The target is a ferritin-like domain-containing protein from an Acidobacteriota bacterium.

Target sequence: MLATARAAGVASPALAALTGGKALARTEETDLEILSAALLLEHHAIALYGHGLKLSLFPPGLRAYATEFRGDHQGHRDTQAAIMEERGAVAPVPRDDYDFAHAPAGDDFVRLALEIEIAAQRAYTGLISHIRTSDYLLSAAFILIDEVRHMTVWQRVLGLRIY

Starting nanobody, numbered sequentially along the chain: QVQLQESGGGLVQAGGSLKLSCTASGLIFRIFSMGWFRQIARKKREFVASISGFGGTTNYLDSVKGRFIISRDDAKNTLYLQMNSLKPEDTAVYYCAASVLELRPDRPSYYDYWGQGTQVTVSS

Structure prediction before any mutation:
């Protein structure tokens, strides 16, 4: 499905000469910047869910949802890191200094998880309009659908309106 | 590689004004939430102001509300902090920071990138 970065990222020397190289190189560079930003976001979400699951901060009846959503973010991370690597770039790694010590347990932790999903959805909505390669655009669209699905589940669980 | 570079610091007398700038490269500036923090030696970095991506919400430390104005120019990849009515207690190194998440703008741990800082000194 995904073209390798070598296949897609090599604007042929002939094509680069025809276009002056700027638009295609800038387009490829823009997608790598987007992938890098998206990976920072996914790392943060994975860390938050991991923290909540490790310390039993989710209400017990919601642990299965939290586990599934963390797994989805791990899949988003893996897909986007693979795209970066196929294109010859180094994928950013998670930080080792995330600090969730202030995060309350129970429904308040679910609200924090909802906040990160809303933030993720907003970020992907802004990012998707700048994606230039169709294989990454398709991947990002599926990721955005997951973020909205996560938001909707948490909103429903918390008795909030779904919009 | 992402770089954030502050400028505009210096020495100013109490009651005066300074405008700080932070120029960003290596990122899609408009999607990032941006913040200003300040640090007096051996203390934790203190939140000053933030502005969300997409021309959004601003937040301020209570002690600077009405005196400081955060703004951004997405076309120039530049964040600003207009500091008016400066007081000696505003003396600090001021840092620019960026995060793709708009979650906890007042917490340094939610920012992914940091500048090197610019010194602001307010004399009596």
């Amino acid at each position: 499905m995904l073209a390798t970065a070598r296949a897609a990222g090599v604007a042929s020397p002939a094509l680069a000469a025809l276009t002056g190289g700027k638009a295609l190189a800038r387009t490829e560079e823009t997608d790598l910047e987007i992938l890098s930003a998206a990976l920072l976001l996914e790392h943060h979400a994975i860390a938050l869910y991991g923290h909540g699951l490790k310390l039993s901060l989710f209400p017990p009846g919601l642990r299965a949802y939290a586990t599934e959503f963390r797994g989805d973010h791990q899949g988003h991370r893996d897909t986007q890191a693979a795209i970066m690597e196929e294109r010859g770039a180094v994928a950013p790694v998670p930080r080792d200094d995330y600090d969730f010590a202030h995060a309350p347990a129970g429904d308040d932790f679910v609200r924090l998880a909802l906040e990160i999903e809303i933030a993720a959805q907003r970020a992907y909505t802004g990012l998707i309009s700048h994606i230039r390669t169709s294989d990454y655009l398709l991947s990002a669209a599926f990721i955005l659908i997951d973020e909205v699905r996560h938001m909707t589940v948490w909103q429903r669980v918390l008795g909030l309106r779904i919009y | 590689q992402v770089q954030l570079q502050e400028s505009g610091g210096g020495l100013v007398q109490a009651g005066g004004s300074l405008k700080l700038s932070c120029t960003a490269s290596g990122l899609i500036f408009r999607i990032f939430s941006m913040g200003w923090f300040r640090q007096i030696a051996r203390k934790k970095r203190e939140f000053v102001a933030s502005i969300s991506g997409f021309g959004g919400t601003t937040n301020y430390l209570d002690s600077v509300k009405g005196r400081f104005i955060i703004s951004r120019d997405d076309a120039k990849n530049t964040l600003y902090l207009q500091m008016n009515s400066l007081k000696p207690e505003d003396t600090a190194v001021y840092y620019c920071a960026a995060s793709v998440l708009e979650l906890r703008p007042d917490r340094p741990s939610y920012y992914d990138y940091w500048g090197q800082g610019t010194q602001v000194t307010v004399s009596s």

Every structure and outcome here is computed, with none measured in an experiment.

## Candidate 1: L101F

What does L101F do in CDR3? Predicted affinity decreases sharply, so the starting design remains the running best. The leucine nestles among the target's L41, H44, I116 and A119, whereas the mutant cannot be placed reliably on the target. A rigid ring is probably too bulky for this hydrophobic pocket.

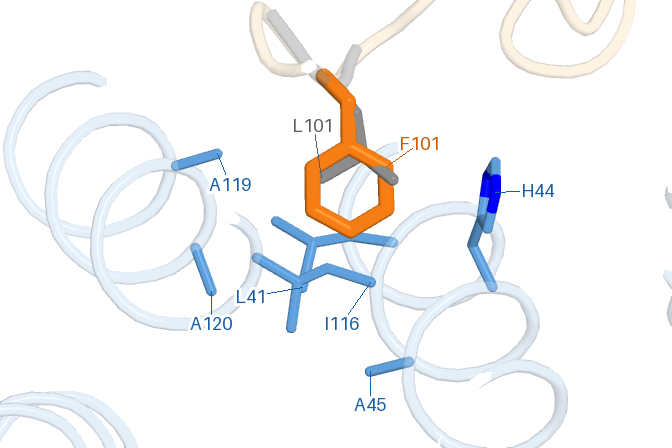
L101F beside target L41, H44, I116 and A119, with the old side chain gray, the new one orange and target residues blue. Throughout, dashed lines are the polar contacts of just the one model drawn; the text follows the consensus of the predictions, so the two can differ.

## Candidate 2: Y111W

How does Y111W fare in the same loop? It is a far poorer predicted binder and is dropped. The tyrosine only grazes the target's R95, yet tryptophan leaves the binding arrangement uncertain. So slight a contact does not explain the result.

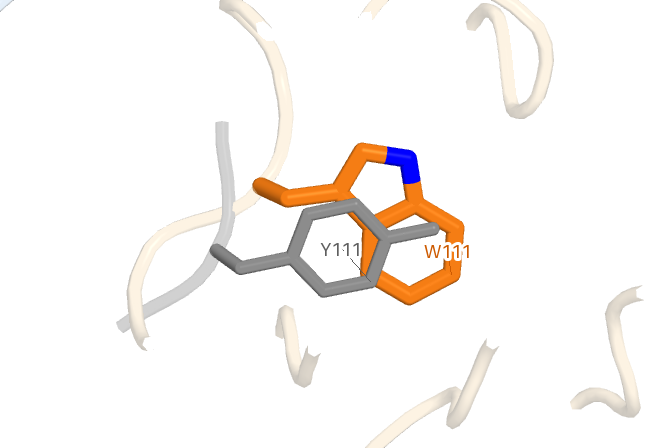
Y111W, with no target residue close enough to be drawn.

## Candidate 3: R107Q

What follows from R107Q, also in CDR3? It is predicted to weaken binding and is not kept. Arginine rests against the target's H102, while glutamine finds no lasting partner, perhaps because it is shorter and uncharged.

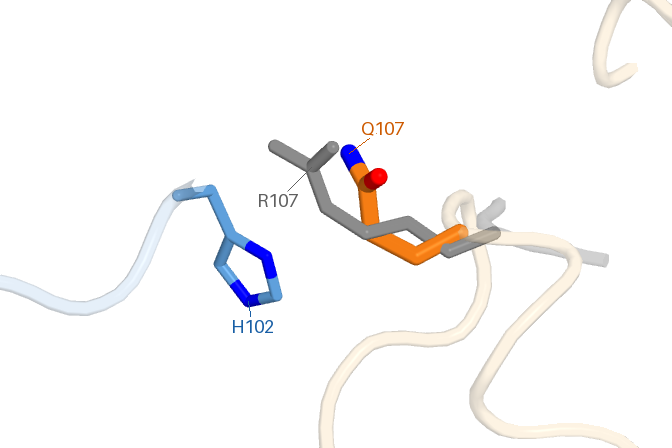
R107Q near target H102.

## Candidate 4: R104Q

And the same exchange at CDR3's R104Q? Predicted affinity decreases, and the arginine stays. It forms a salt bridge with the target's E115, which neutral glutamine cannot do. The mutant's placement is uncertain, but losing that charge pair is a plausible cause.

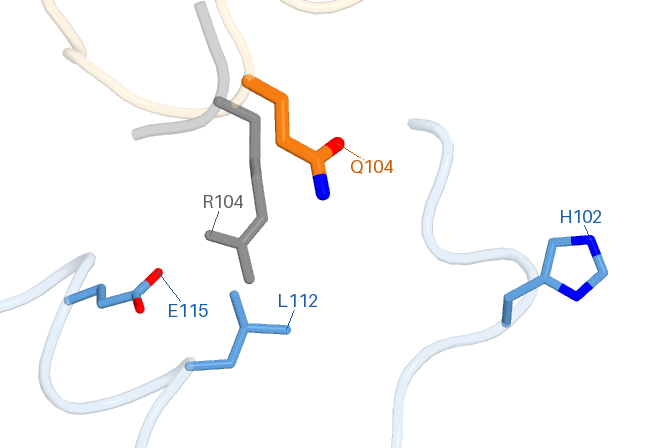
R104Q near target H102, L112 and E115.

## Candidate 5: R107P

What about R107P? It is predicted to be deleterious and is discarded. No dependable model of the complex emerges. Like glutamine, proline lacks the long side chain that reaches the target's H102, and it may also constrain the loop.

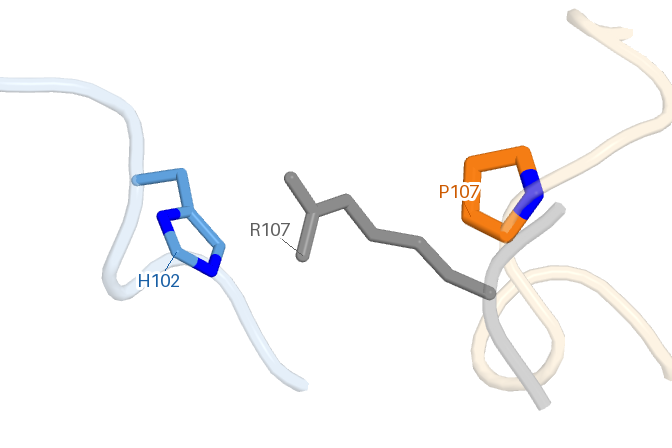
R107P near target H102.

## Candidate 6: S109F

How does S109F affect CDR3? Predicted affinity falls steeply, so serine stays. Its backbone hydrogen-bonds to the target's R95, and the mutant has no trustworthy placement. Phenylalanine has the same backbone groups, which suggests that its ring crowds this polar target loop.

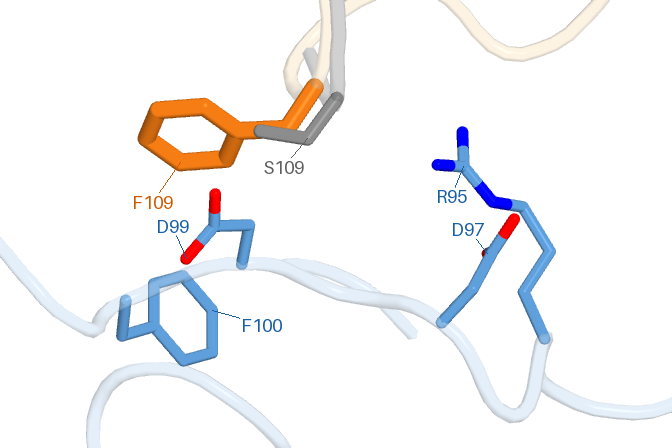
S109F beside target R95, D97, D99 and F100.

## Candidate 7: L103E + S109N + D112L

What does L103E + S109N + D112L do to CDR3? The set is predicted to be very harmful and is dropped. It puts an acid where leucine meets the target's L112, E115 and I116, alters the serine bonded to target R95, and removes the aspartate that pairs with that arginine. With the resulting complex uncertain, no single mutation can be blamed.

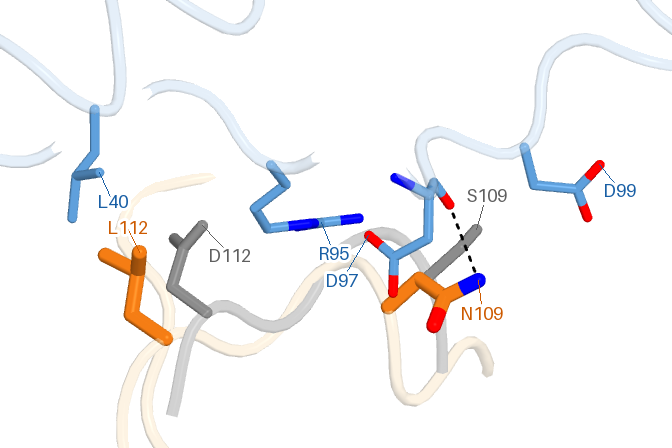
S109N + D112L near target L40, R95, D97 and D99.

## Candidate 8: I28T + E102Y + L103E

How does I28T + E102Y + L103E, spanning CDR1 and CDR3, compare? This is a much poorer predicted binder, and it is set aside. The binder's I28 lies against target I34, while its E102 merely brushes target A119 and R122. The new contacts cannot be modelled reliably. As in candidate 7, an acid near hydrophobic residues and the target's E115 is a suspect, though L103E is never tested alone.

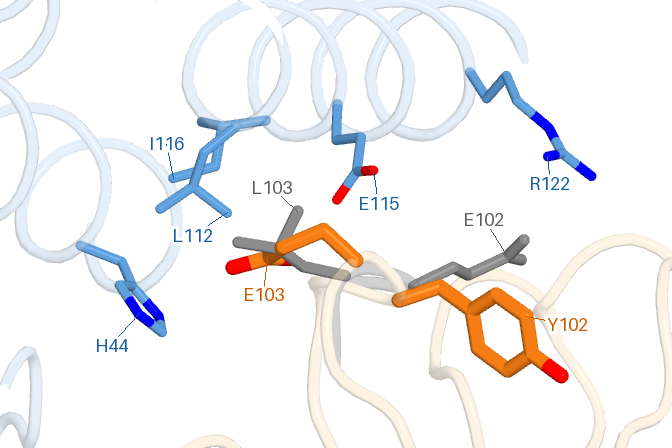
L103E + E102Y near target H44, L112, E115, I116 and R122.

## Candidate 9: I31V + L103I + D112N

What comes of I31V + L103I + D112N in those two loops? Together they are predicted to be neutral, and the running best is unchanged. Valine still meets the target's L127. Isoleucine keeps target E115 and I116 but not L112, and the binder's L101 loses target I116. Asparagine stays against target L40 without the salt bridge to R95, so that bridge appears dispensable, at least in this combination.

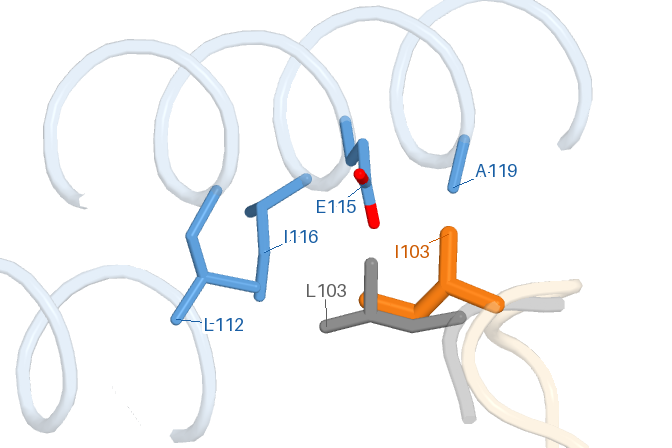
L103I beside target L112, E115, I116 and A119.

## Candidate 10: I28L + R30I + I31L

What does I28L + R30I + I31L do in CDR1? Predicted affinity increases, making this the new running best. L28 keeps the target's I34 and adds H130, while L31 keeps the target's L127 and adds I34. I30 gives up arginine's hydrogen bond to target H130 and hardly reaches it. In CDR3, R104 gains a hydrogen bond to target H102. Broader hydrophobic contact may outweigh the lost bond, but the credit belongs to the set.

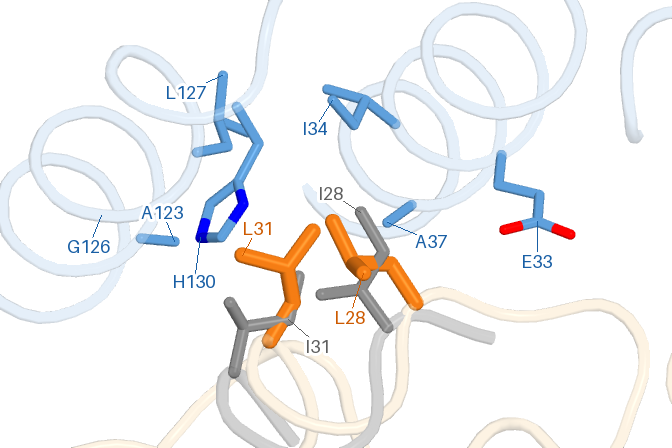
I28L + I31L beside target I34, L127 and H130.

## Candidate 11: L103Y

How does L103Y fare in CDR3? It is predicted to be harmless, but is not adopted. Leucine touches the target's E115 and I116, whereas tyrosine touches H44, L112 and I116 and hydrogen-bonds to H44. Meanwhile the binder's R104, R107 and Y110 each lose an interaction with target H102, so gains and losses may cancel.

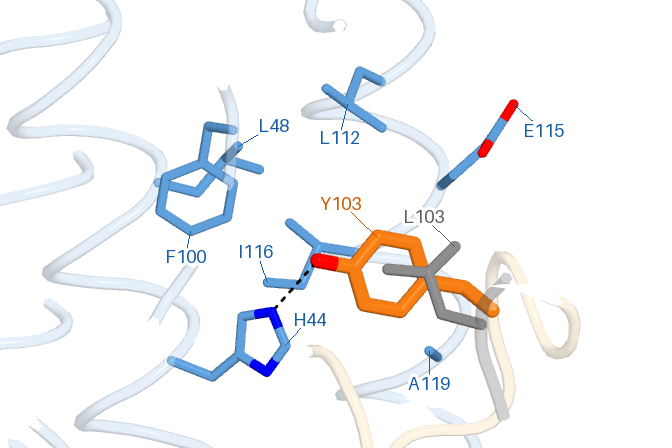
L103Y among target H44, L112, E115 and I116.

## Candidate 12: F54Y

What is the effect of F54Y in CDR2? It is predicted to strengthen binding and joins the running best. The ring still lies on the target's G126, where the lack of a side chain allows a close approach. Tyrosine adds hydrogen bonds to that glycine's backbone and to target H130, suggesting that a polar group suits this spot.

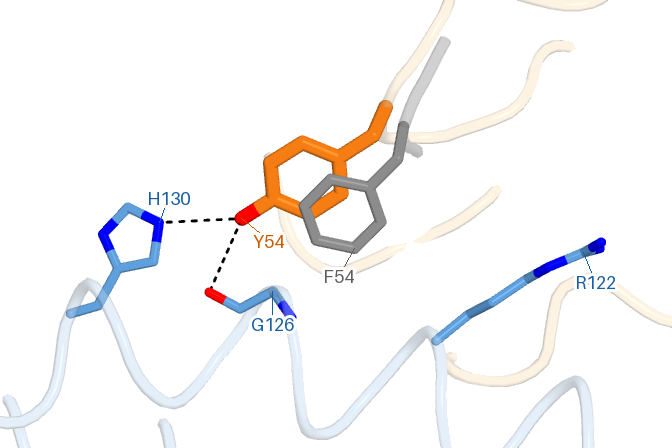
F54Y near target R122, G126 and H130.

## Candidate 13: R107P

What does R107P do on this background? It is again a poorer predicted binder and is left out. Proline holds no consistent contact where arginine meets the target's H102. Although the binder's L103 gains target A119, its L101 loses target I116, and its R104 loses both the H102 hydrogen bond and the E115 salt bridge. Proline seems to disturb the surrounding loop.

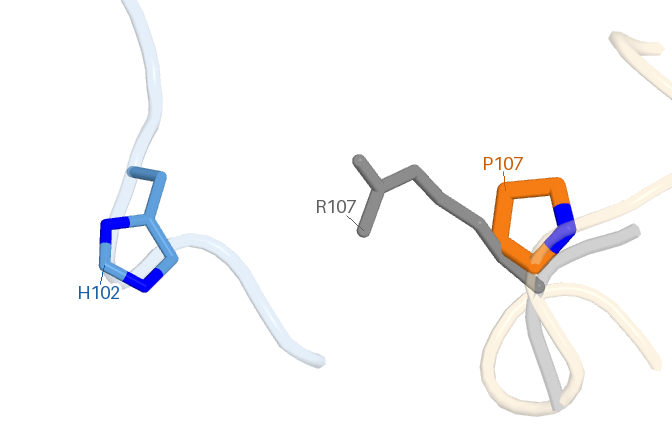
R107P beside target H102.

## Candidate 14: Y54E

What happens with Y54E in CDR2? Predicted affinity is about the same, and tyrosine is retained. Glutamate gives up the contacts with target G126 and H130 and only skims target R122. Tyrosine's hydrogen bonds are therefore not essential. Both residues are more polar than phenylalanine, which may matter, but the contacts do not explain the tie.

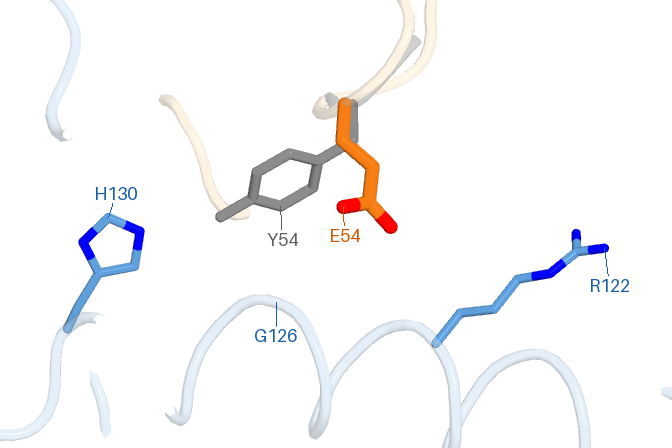
Y54E near target R122, G126 and H130.

## Candidate 15: L27A

How does L27A change CDR1? It is predicted to be beneficial and is carried into the running best. Leucine scarcely reaches the target's E33, whereas alanine's backbone hydrogen-bonds to it. The binder's L28 trades target H130 for E33, its L31 trades target I34 for G126 and H130, and its F32 leaves target A37. The smaller side chain apparently lets the loop settle differently.

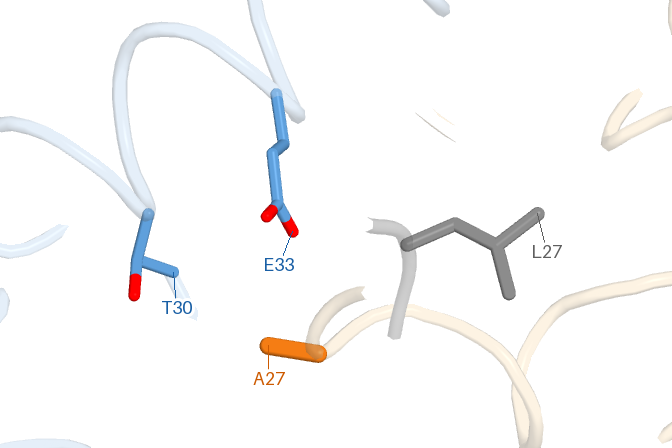
L27A near target T30 and E33, with the old binder laid onto the new pose.

## Candidate 16: L103V

What about L103V in CDR3? It is predicted to be neutral, so leucine stays. Valine keeps the target's I116 but not E115, and the binder's L101 loses its own contact with that isoleucine. A smaller hydrophobic residue seems sufficient here.

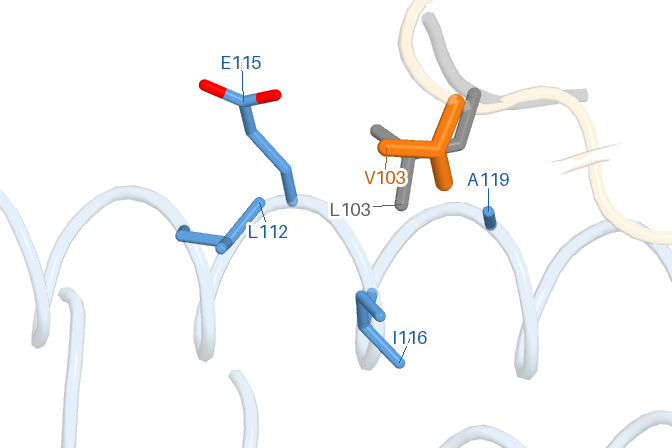
L103V beside target L112, E115, I116 and A119.

## Candidate 17: L103Y

How does L103Y compare with the current running best? This time it is predicted to weaken binding and is rejected. Tyrosine adds the target's L112 to E115 and I116, but the binder's R104, R107 and Y110 again lose interactions with target H102. The hydrogen bond to target H44 seen in candidate 11 is absent, which may leave those losses uncompensated.

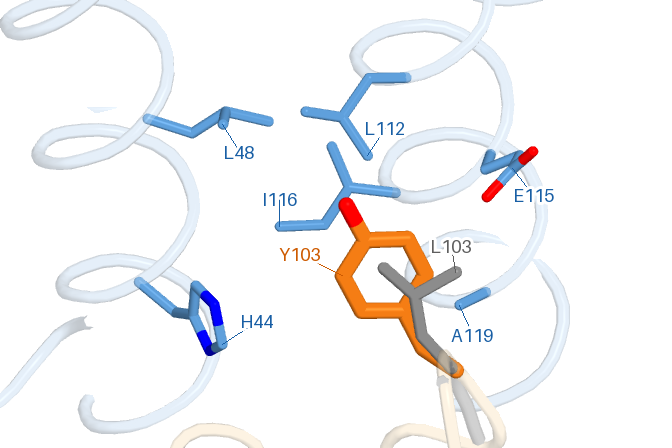
L103Y among target H44, L112, E115 and I116.

## Candidate 18: G26L + R107Q + S109A

What does G26L + R107Q + S109A do across CDR1 and CDR3? Predicted affinity decreases greatly, and the running best stands. Leucine leans on the target's E33, which glycine only grazes. Alanine keeps the backbone bond to target R95 but loses Y98, and glutamine loses target H102, as does the binder's R104. The binder's Y111 gains a backbone bond to target R95, and its L28 and L31 shift contacts. R107Q, predicted to be harmful alone in candidate 3, probably contributes, but the shares cannot be separated.

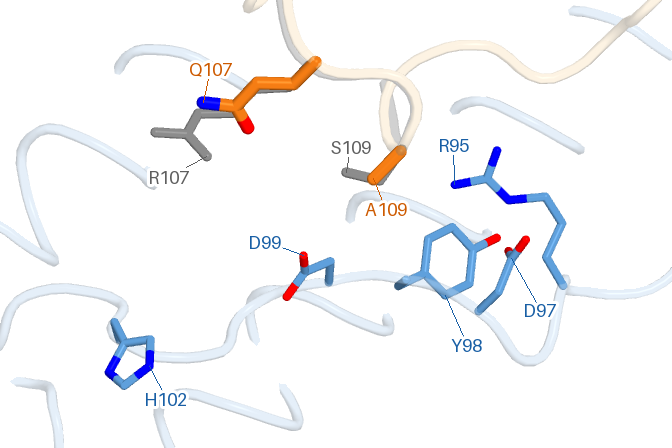
S109A + R107Q near target R95, Y98 and H102.

## What this target wants

The best design overall is candidate 15, which carries L27A + I28L + R30I + I31L + F54Y. It is a far better predicted binder than the start, with a confidently modelled interface.

Final sequence: QVQLQESGGGLVQAGGSLKLSCTASGALFILFSMGWFRQIARKKREFVASISGYGGTTNYLDSVKGRFIISRDDAKNTLYLQMNSLKPEDTAVYYCAASVLELRPDRPSYYDYWGQGTQVTVSS

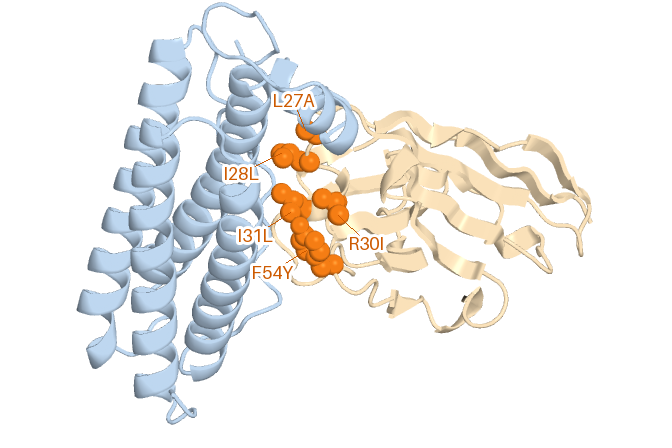
The final complex, with the target pale blue, the binder pale orange and side chains that differ from the start as orange spheres.

The predictions favor keeping CDR3 intact. Its L101 fills the pocket formed by target L41, H44, I116 and A119, and position 103 suits a modest aliphatic residue against target I116. The binder's R104 supplies a positive charge for target E115 and joins R107 and Y110 around target H102. The small S109 bonds to target R95 through its backbone. The binder's V100 covers target A37 and A123, and its D112 and Y113 cover target L40.

In CDR1, the predictions favor a small residue at 27, whose backbone reaches target E33, and leucines at 28 and 31 over target I34, L127 and H130, adopted together with I30. In CDR2, position 54 does about equally well with tyrosine or glutamate, although Y54 is not among the final model's main contacts.

They disfavor phenylalanine at 101 or 109, tryptophan at 111 and replacing the arginine at 104 or 107. Tyrosine at 103 is at best neutral, and glutamate there appears only in much poorer predicted binders.